Interviewer: The target is Organic solvent tolerance-like N-terminal domain-containing protein: MKSIFNLFCLTIVILASHYASANQNEFKINAEIIDYDPSKKIISLDGAISMTSDDFQISGTTATISMNDEVISIEGNPAKINLQNPEKIFGEAKQIKYTPAKEISLVGEAVLRTKDGELKSKKILYQLGVSN

The starting nanobody is: QVQLQESGGGLVQPGGSLRLSCAASGSINVIISMGWYRQAPGKQREQVATIILVGLTNYADSVKGRFTISRDNAKNTVYLQMNSLKPEDTAVYYCNARDLGGRGSVEESWGQGTQVTVSS

Structure prediction before any mutation:
């Protein structure tokens, strides 16, 4: 975090027009190791994992993203998932498997918070968009 | 390098609909996001809708409930269904893609843009 907020607030706004001209997807993937298998279309991540956007945050210590199966699998101490769209969900567990628009599986000291409240269990399977 | 081709723009009356398409081609490794940005005259380019990774979506507040992004992985193509169009949606719409390269680098590509005009 830069600690220089003082006299250049106006300058930051001017430079932000070039910066914000991209006003792009603020999506980021960070990990200590990222490996991609093009034959299986699997992205493997290890170490200090963060996948972030304005509408979600996902973190853990190891993860795989299967593009073909359309699933993200995350492990951590705990692994965490925070979703804003289509519904607001916060989850923690040792293992999380997330299939967008279908389900979230949380295993190991699982905590799930939704609009309806908080659940705690060894395992939680939560259906997203049940009409799917 | 990923190359993007937009289509589907045009002139439409308020309340109308349009469907934008963006096809990716060229040297593709693994596309980790695709989506739409727009820029109106005198305004900053803004995110409209994106599909990220395996289906995570991100929408601008101004289009939620009216616009839907979708994807056809077999064609490396994303679509933007724009319903209940308003004059404020008038802009050049740009397709964007991010491709994950070797060693974790991300390569960003932009289309040339397609004009959407909402006017009576």

Designer: All structures and binding effects here are inferred by computation, not observed.

Interviewer: With each chain numbered sequentially, the first step changes the nanobody's Val30 to Asn, Ile52 to Leu, Leu53 to Asn and Arg98 to Lys. What happens?

Designer: The predicted effect is strongly negative, and no reliable pose emerges. Originally, Val30 in CDR1 rests against target Tyr36 and Met67, and Leu53 in CDR2 against target Ile29 and Ile65. Polar asparagines probably suit these hydrophobic patches poorly.

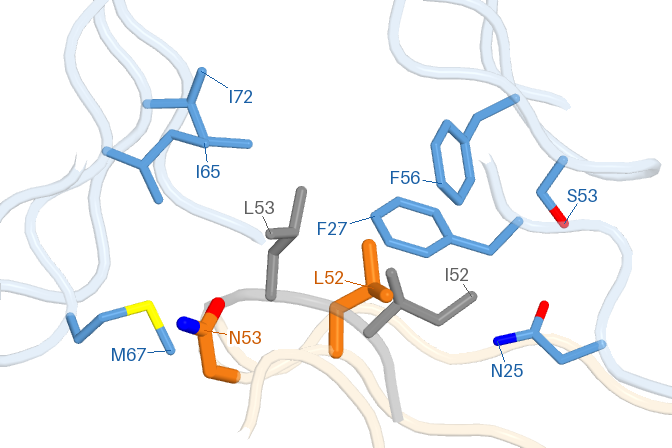
Leu53 to Asn and Ile52 to Leu are overlaid on the earlier pose, with old side chains gray, new ones orange, and target residues including Phe27 and Ile65 blue. In every panel, a dashed line is a polar contact in that particular model; a bond that most other predictions lack is treated as absent in the text.

Interviewer: What about Ile52 to Leu with Asn58 to Trp, both in CDR2?

Designer: That scores below the baseline, still the starting design. There, Ile52 meets target Phe27 and Phe56, and Asn58 meets target Asp55. The variant cannot be placed confidently, so its contacts offer no explanation.

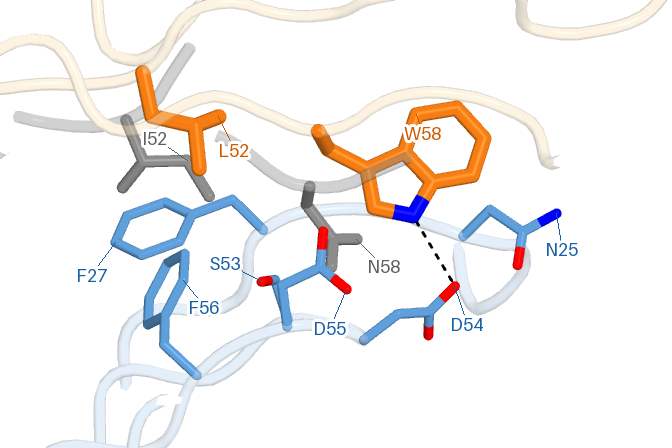
Asn58 to Trp and Ile52 to Leu appear with target Phe27, Asp55 and Phe56.

Interviewer: And Val54 to Pro, Leu56 to Phe, Asn58 to Ala and Tyr59 to Arg, all in CDR2?

Designer: The set is predicted to be deleterious, with an uncertain pose. Baseline Val54 nestles against target Met67, Val71 and Ile72, and Leu56 against target Phe56, Ile58 and Tyr98. Proline's constrained backbone or phenylalanine's bulk could disturb that fit.

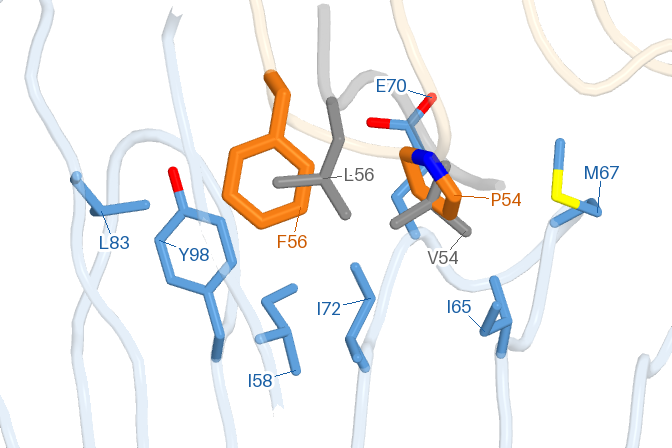
Val54 to Pro and Leu56 to Phe are shown with target Met67, Ile72 and Tyr98.

Interviewer: How do Ile52 to Ser and Asn58 to Gly fare?

Designer: Far below the baseline, without a dependable pose. Both shrink the side chain, presumably giving up packing against the target's two phenylalanines and Asp55.

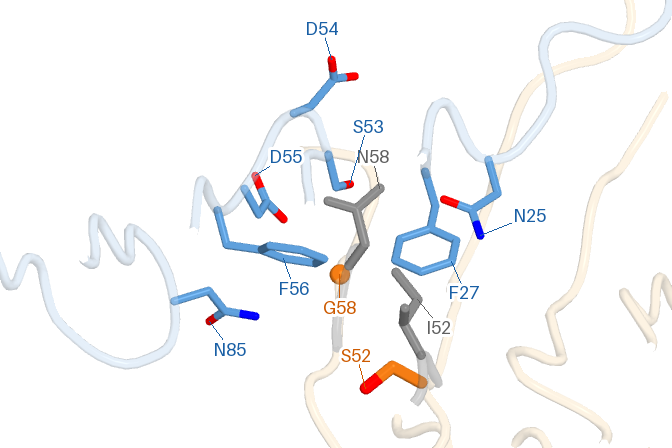
Asn58 to Gly and Ile52 to Ser are overlaid on the earlier pose near target Phe27, Asp55 and Phe56.

Interviewer: Suppose Ile52 to Leu comes with Leu56 to Trp?

Designer: The modelled interface deteriorates sharply, leaving the pose unresolved. Tryptophan may be too large for leucine's place beside target Ile58, Ile72 and Tyr98, though its effect is not isolated.

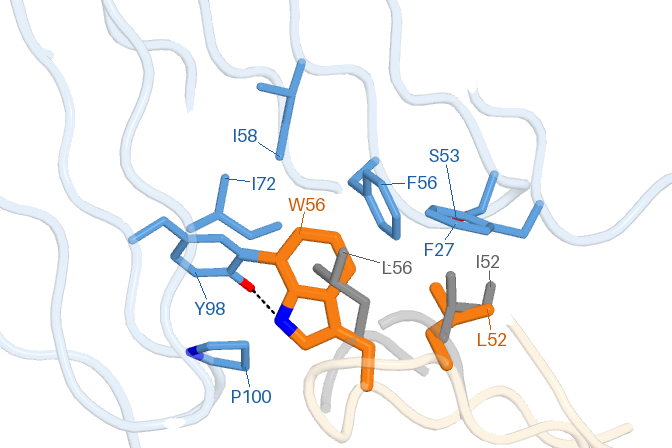
Leu56 to Trp and Ile52 to Leu appear with target Phe56, Ile72 and Tyr98.

Interviewer: Next are Asn29 to Arg, Ile52 to Leu, Leu53 to Ser and Leu100 to Phe.

Designer: Their predicted effect is strongly negative. With no trustworthy pose, I can only suggest that serine sacrifices hydrophobic contact with target Ile29 and Ile65, or that phenylalanine fits poorly where CDR3's Leu100 meets target Ile43.

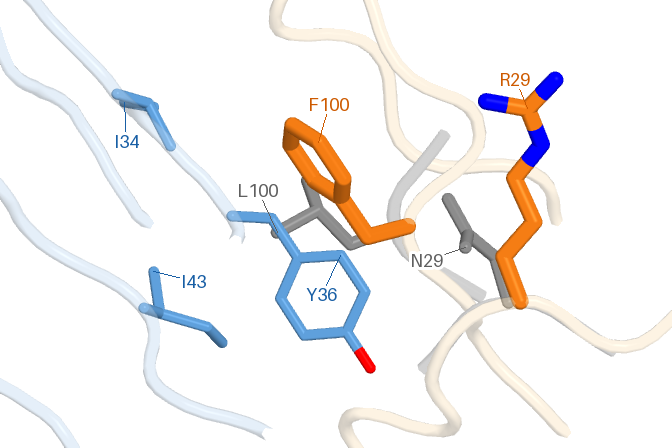
Leu100 to Phe and Asn29 to Arg are overlaid on the earlier pose beside target Ile34, Tyr36 and Ile43.

Interviewer: What of Leu100 to Ile and Gly104 to Asn, in CDR3?

Designer: The modelled interface improves, making this the baseline. Ile100 keeps the contact with target Ile43. Where glycine had no steady partner, Asn104 lies against target Ile33 and hydrogen-bonds to the backbone of target Glu32 and Ile34. That includes a main-chain pairing with Ile34, as between neighboring strands. This plausibly outweighs the hydrogen bond from framework Asn73 to target Glu70, lost as the pose shifts.

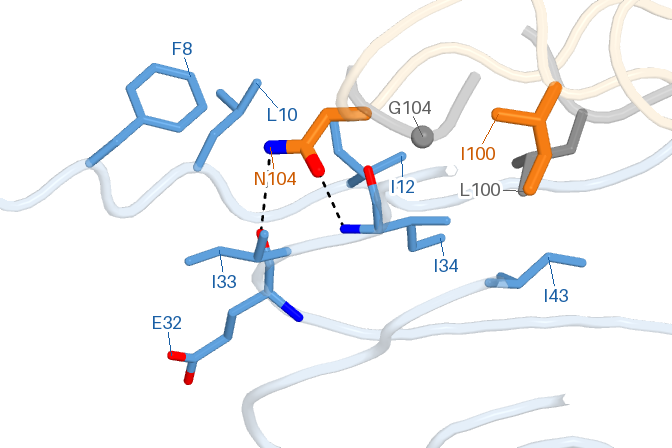
Gly104 to Asn and Leu100 to Ile are shown with target Glu32, Ile33, Ile34 and Ile43.

Interviewer: Then Arg98 to Lys and Gly101 to Arg, in the same loop?

Designer: The pair is predicted to be roughly neutral and is not kept. Position 98 trades a hydrogen bond to the target's Phe27 backbone for a salt bridge with its Glu26, perhaps an even exchange. Position 101 has no steady partner either way.

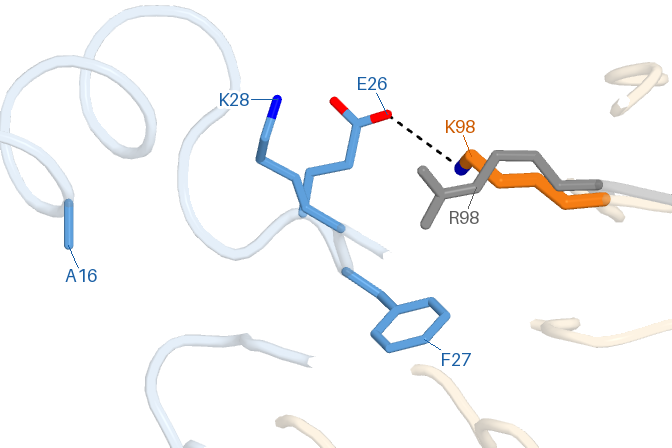
Arg98 to Lys appears with target Glu26 and Phe27.

Interviewer: How about Ile52 to Leu, Leu53 to Val, Asn58 to Trp and Gly101 to Arg?

Designer: The predicted effect is positive, and all four carry forward. Trp58 replaces asparagine's hydrogen bonds with a broad ring against target Glu26, Phe27 and Ser53. In the shifted pose, Leu52 keeps target Phe27 but leaves Phe56, Val53 meets target Met67, and Arg103 gains a backbone hydrogen bond with target Asp35. Leu52 with Trp58 scored below the starting design, so their value apparently depends on the surrounding mutations.

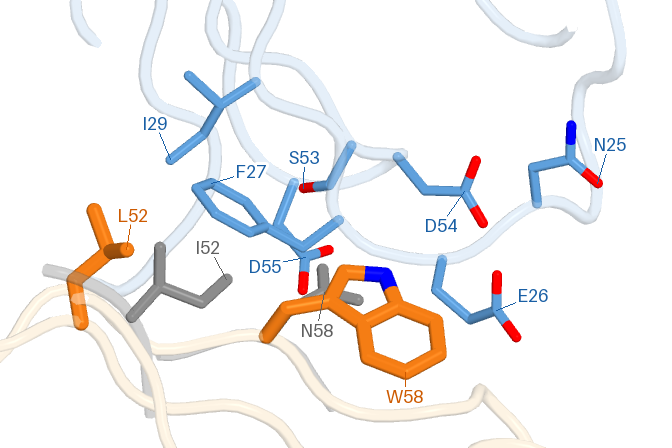
Asn58 to Trp and Ile52 to Leu are shown with target Glu26, Phe27 and Ser53.

Interviewer: What follows from Thr50 to Tyr, Leu52 to Tyr, Tyr59 to Phe and Glu108 to Arg?

Designer: The variant scores far below the baseline. Tyr52 hydrogen-bonds to the target's Phe27 backbone and Arg108 pairs with target Glu26, but Tyr50 loses threonine's contact with Phe27. The pose also moves, separating Ile32 from target Ile43 and framework Lys64 from target Asp55. The added rings may crowd CDR2 out of position.

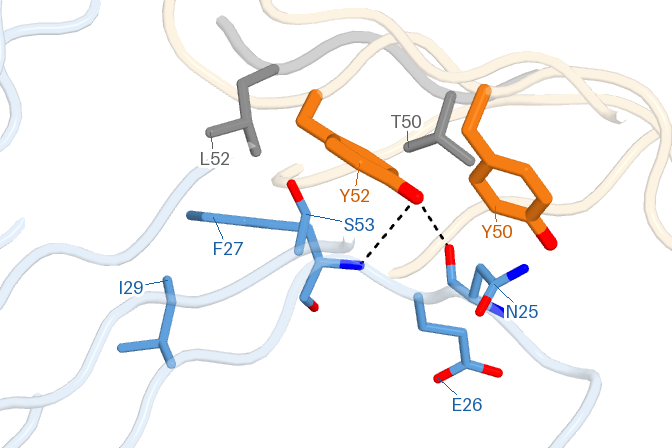
Leu52 to Tyr and Thr50 to Tyr appear with target Glu26 and Phe27.

Interviewer: And Leu52 to Val with Asn104 to Ile?

Designer: This step is predicted to be deleterious. Val52 still reaches target Phe27, but Ile104 only grazes target Ala31, and the bonds to target Glu32 and Ile34 disappear. Isoleucine's side chain cannot hydrogen-bond, which likely loosens this anchor.

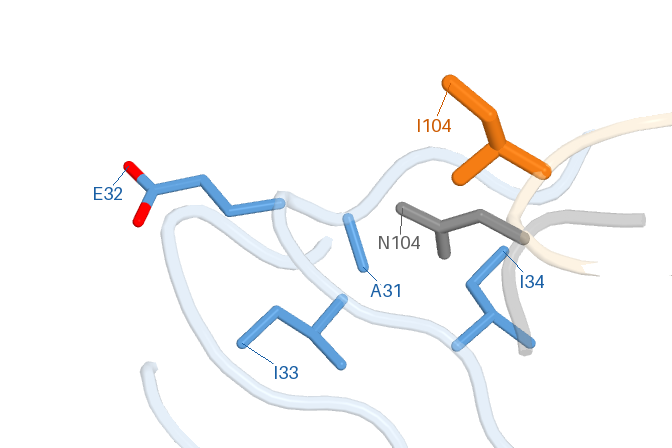
Asn104 to Ile is shown with target Ala31 through Ile34.

Interviewer: What do Tyr59 to Leu and Ile100 to Gly do?

Designer: The modelled interface deteriorates greatly, with no convincing pose. Tyr59 only brushes target Asp55, whereas Ile100 sits against target Ile34 and Ile43, so removing that hydrophobic side chain is the likelier cause.

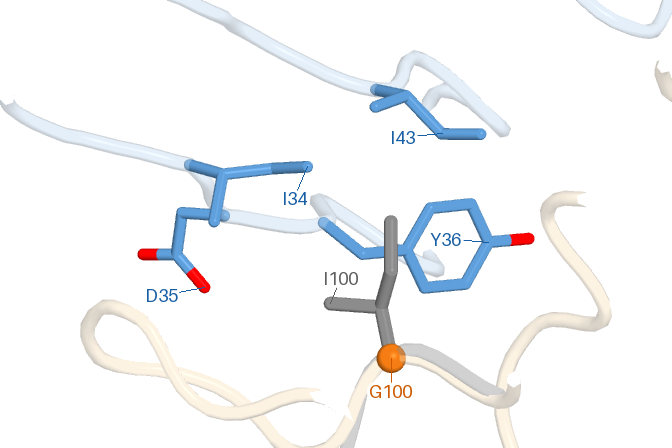
Ile100 to Gly is overlaid on the earlier pose near target Ile34 and Ile43.

Interviewer: How about Val30 to Ile and Arg103 to Gln?

Designer: The predicted effect is strongly negative, and the nanobody sits differently. Ile30 retains target Tyr36 and Ile43 but loses Met67. Gln103 gives up arginine's contacts with target Ile33 and Asp35 and merely skims Ala31. Either the extra bulk in CDR1 or the shorter reach in CDR3 could be responsible.

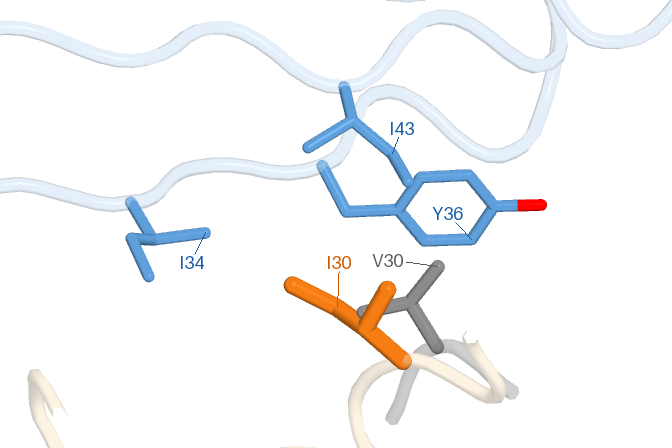
Val30 to Ile appears with target Ile34, Tyr36 and Ile43, the old binder overlaid on the new pose.

Interviewer: And Ile31 to Leu with Ser33 to Ile, in CDR1?

Designer: That scores far above the baseline and replaces it. Position 31 has no steady target contact before or after. Ser33 had none either, but the binder's new Ile33 reaches target Ile29. Extending the hydrophobic surface plausibly helps, although Val54 leaves target Pro100 as the pose shifts, and Leu31 could contribute indirectly.

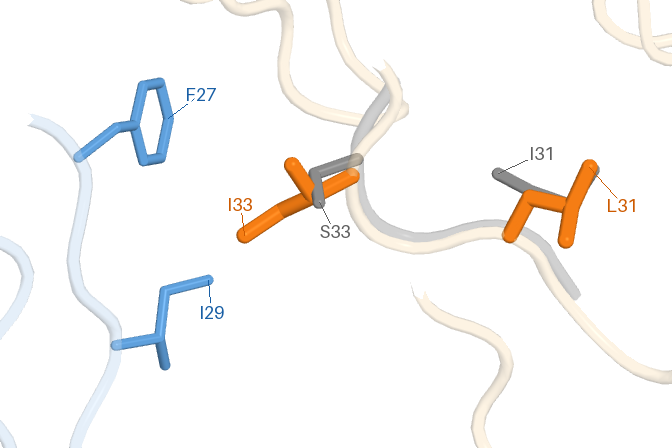
Ser33 to Ile and Ile31 to Leu are shown with target Phe27 and Ile29.

Interviewer: What about Ile32 to Gly and Leu52 to Tyr?

Designer: They are predicted to be highly deleterious, and the pose becomes uncertain. Baseline Ile32 touches target Ile29 and Ile43, while Leu52 touches target Phe27, Ile65 and Ile72. Glycine may leave a cavity, and tyrosine may overfill its site.

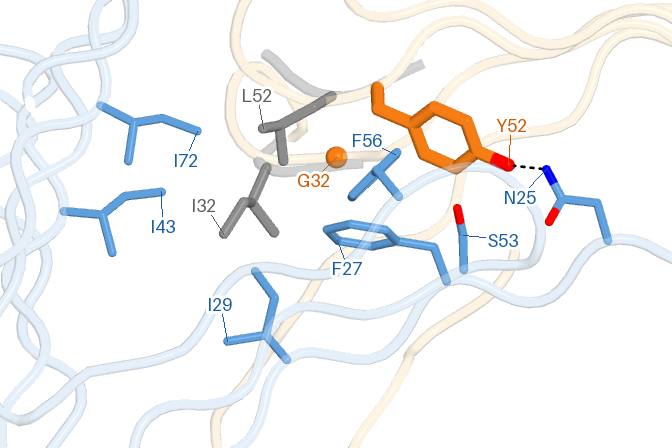
Leu52 to Tyr and Ile32 to Gly appear with target Phe27, Ile29, Ile43 and Ile72.

Interviewer: Which design is best overall?

Designer: The one combining Ile31 to Leu, Ser33 to Ile, Ile52 to Leu, Leu53 to Val, Asn58 to Trp, Leu100 to Ile, Gly101 to Arg and Gly104 to Asn. It scores far above the start, with a confidently predicted interface: QVQLQESGGGLVQPGGSLRLSCAASGSINVLIIMGWYRQAPGKQREQVATILVVGLTWYADSVKGRFTISRDNAKNTVYLQMNSLKPEDTAVYYCNARDIRGRNSVEESWGQGTQVTVSS

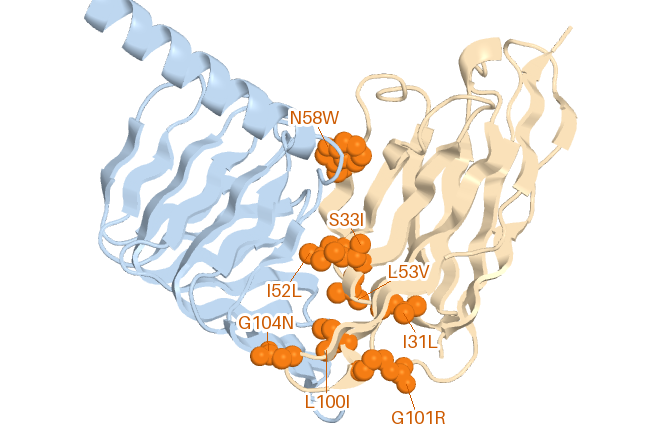
The whole complex shows the target in pale blue and the binder in pale orange, with mutated side chains as orange spheres.

Interviewer: So what does this target want from a binder?

Designer: The predictions favor a broad aliphatic surface. Binder Val30, Ile32, Ile33 and Ile100 cover the patch around target Ile29, Tyr36 and Ile43. Binder Leu52, Val53, Val54 and Leu56 cover target Phe27, Ile65, Met67, Ile72 and Tyr98, with Trp58 adding a ring beside Phe27 in this setting. They also favor polar anchors: Asn104 on the backbone of target Glu32 and Ile34, Arg103 at target Asp35, and Lys64 at target Asp55.

They disfavor designs with glycine at binder position 32 or 100, small polar residues at 52 or 53, aromatic rings at 50, 52, 56 or 100, or isoleucine at 104. Since the mutations came in groups, each of these individual preferences remains an inference.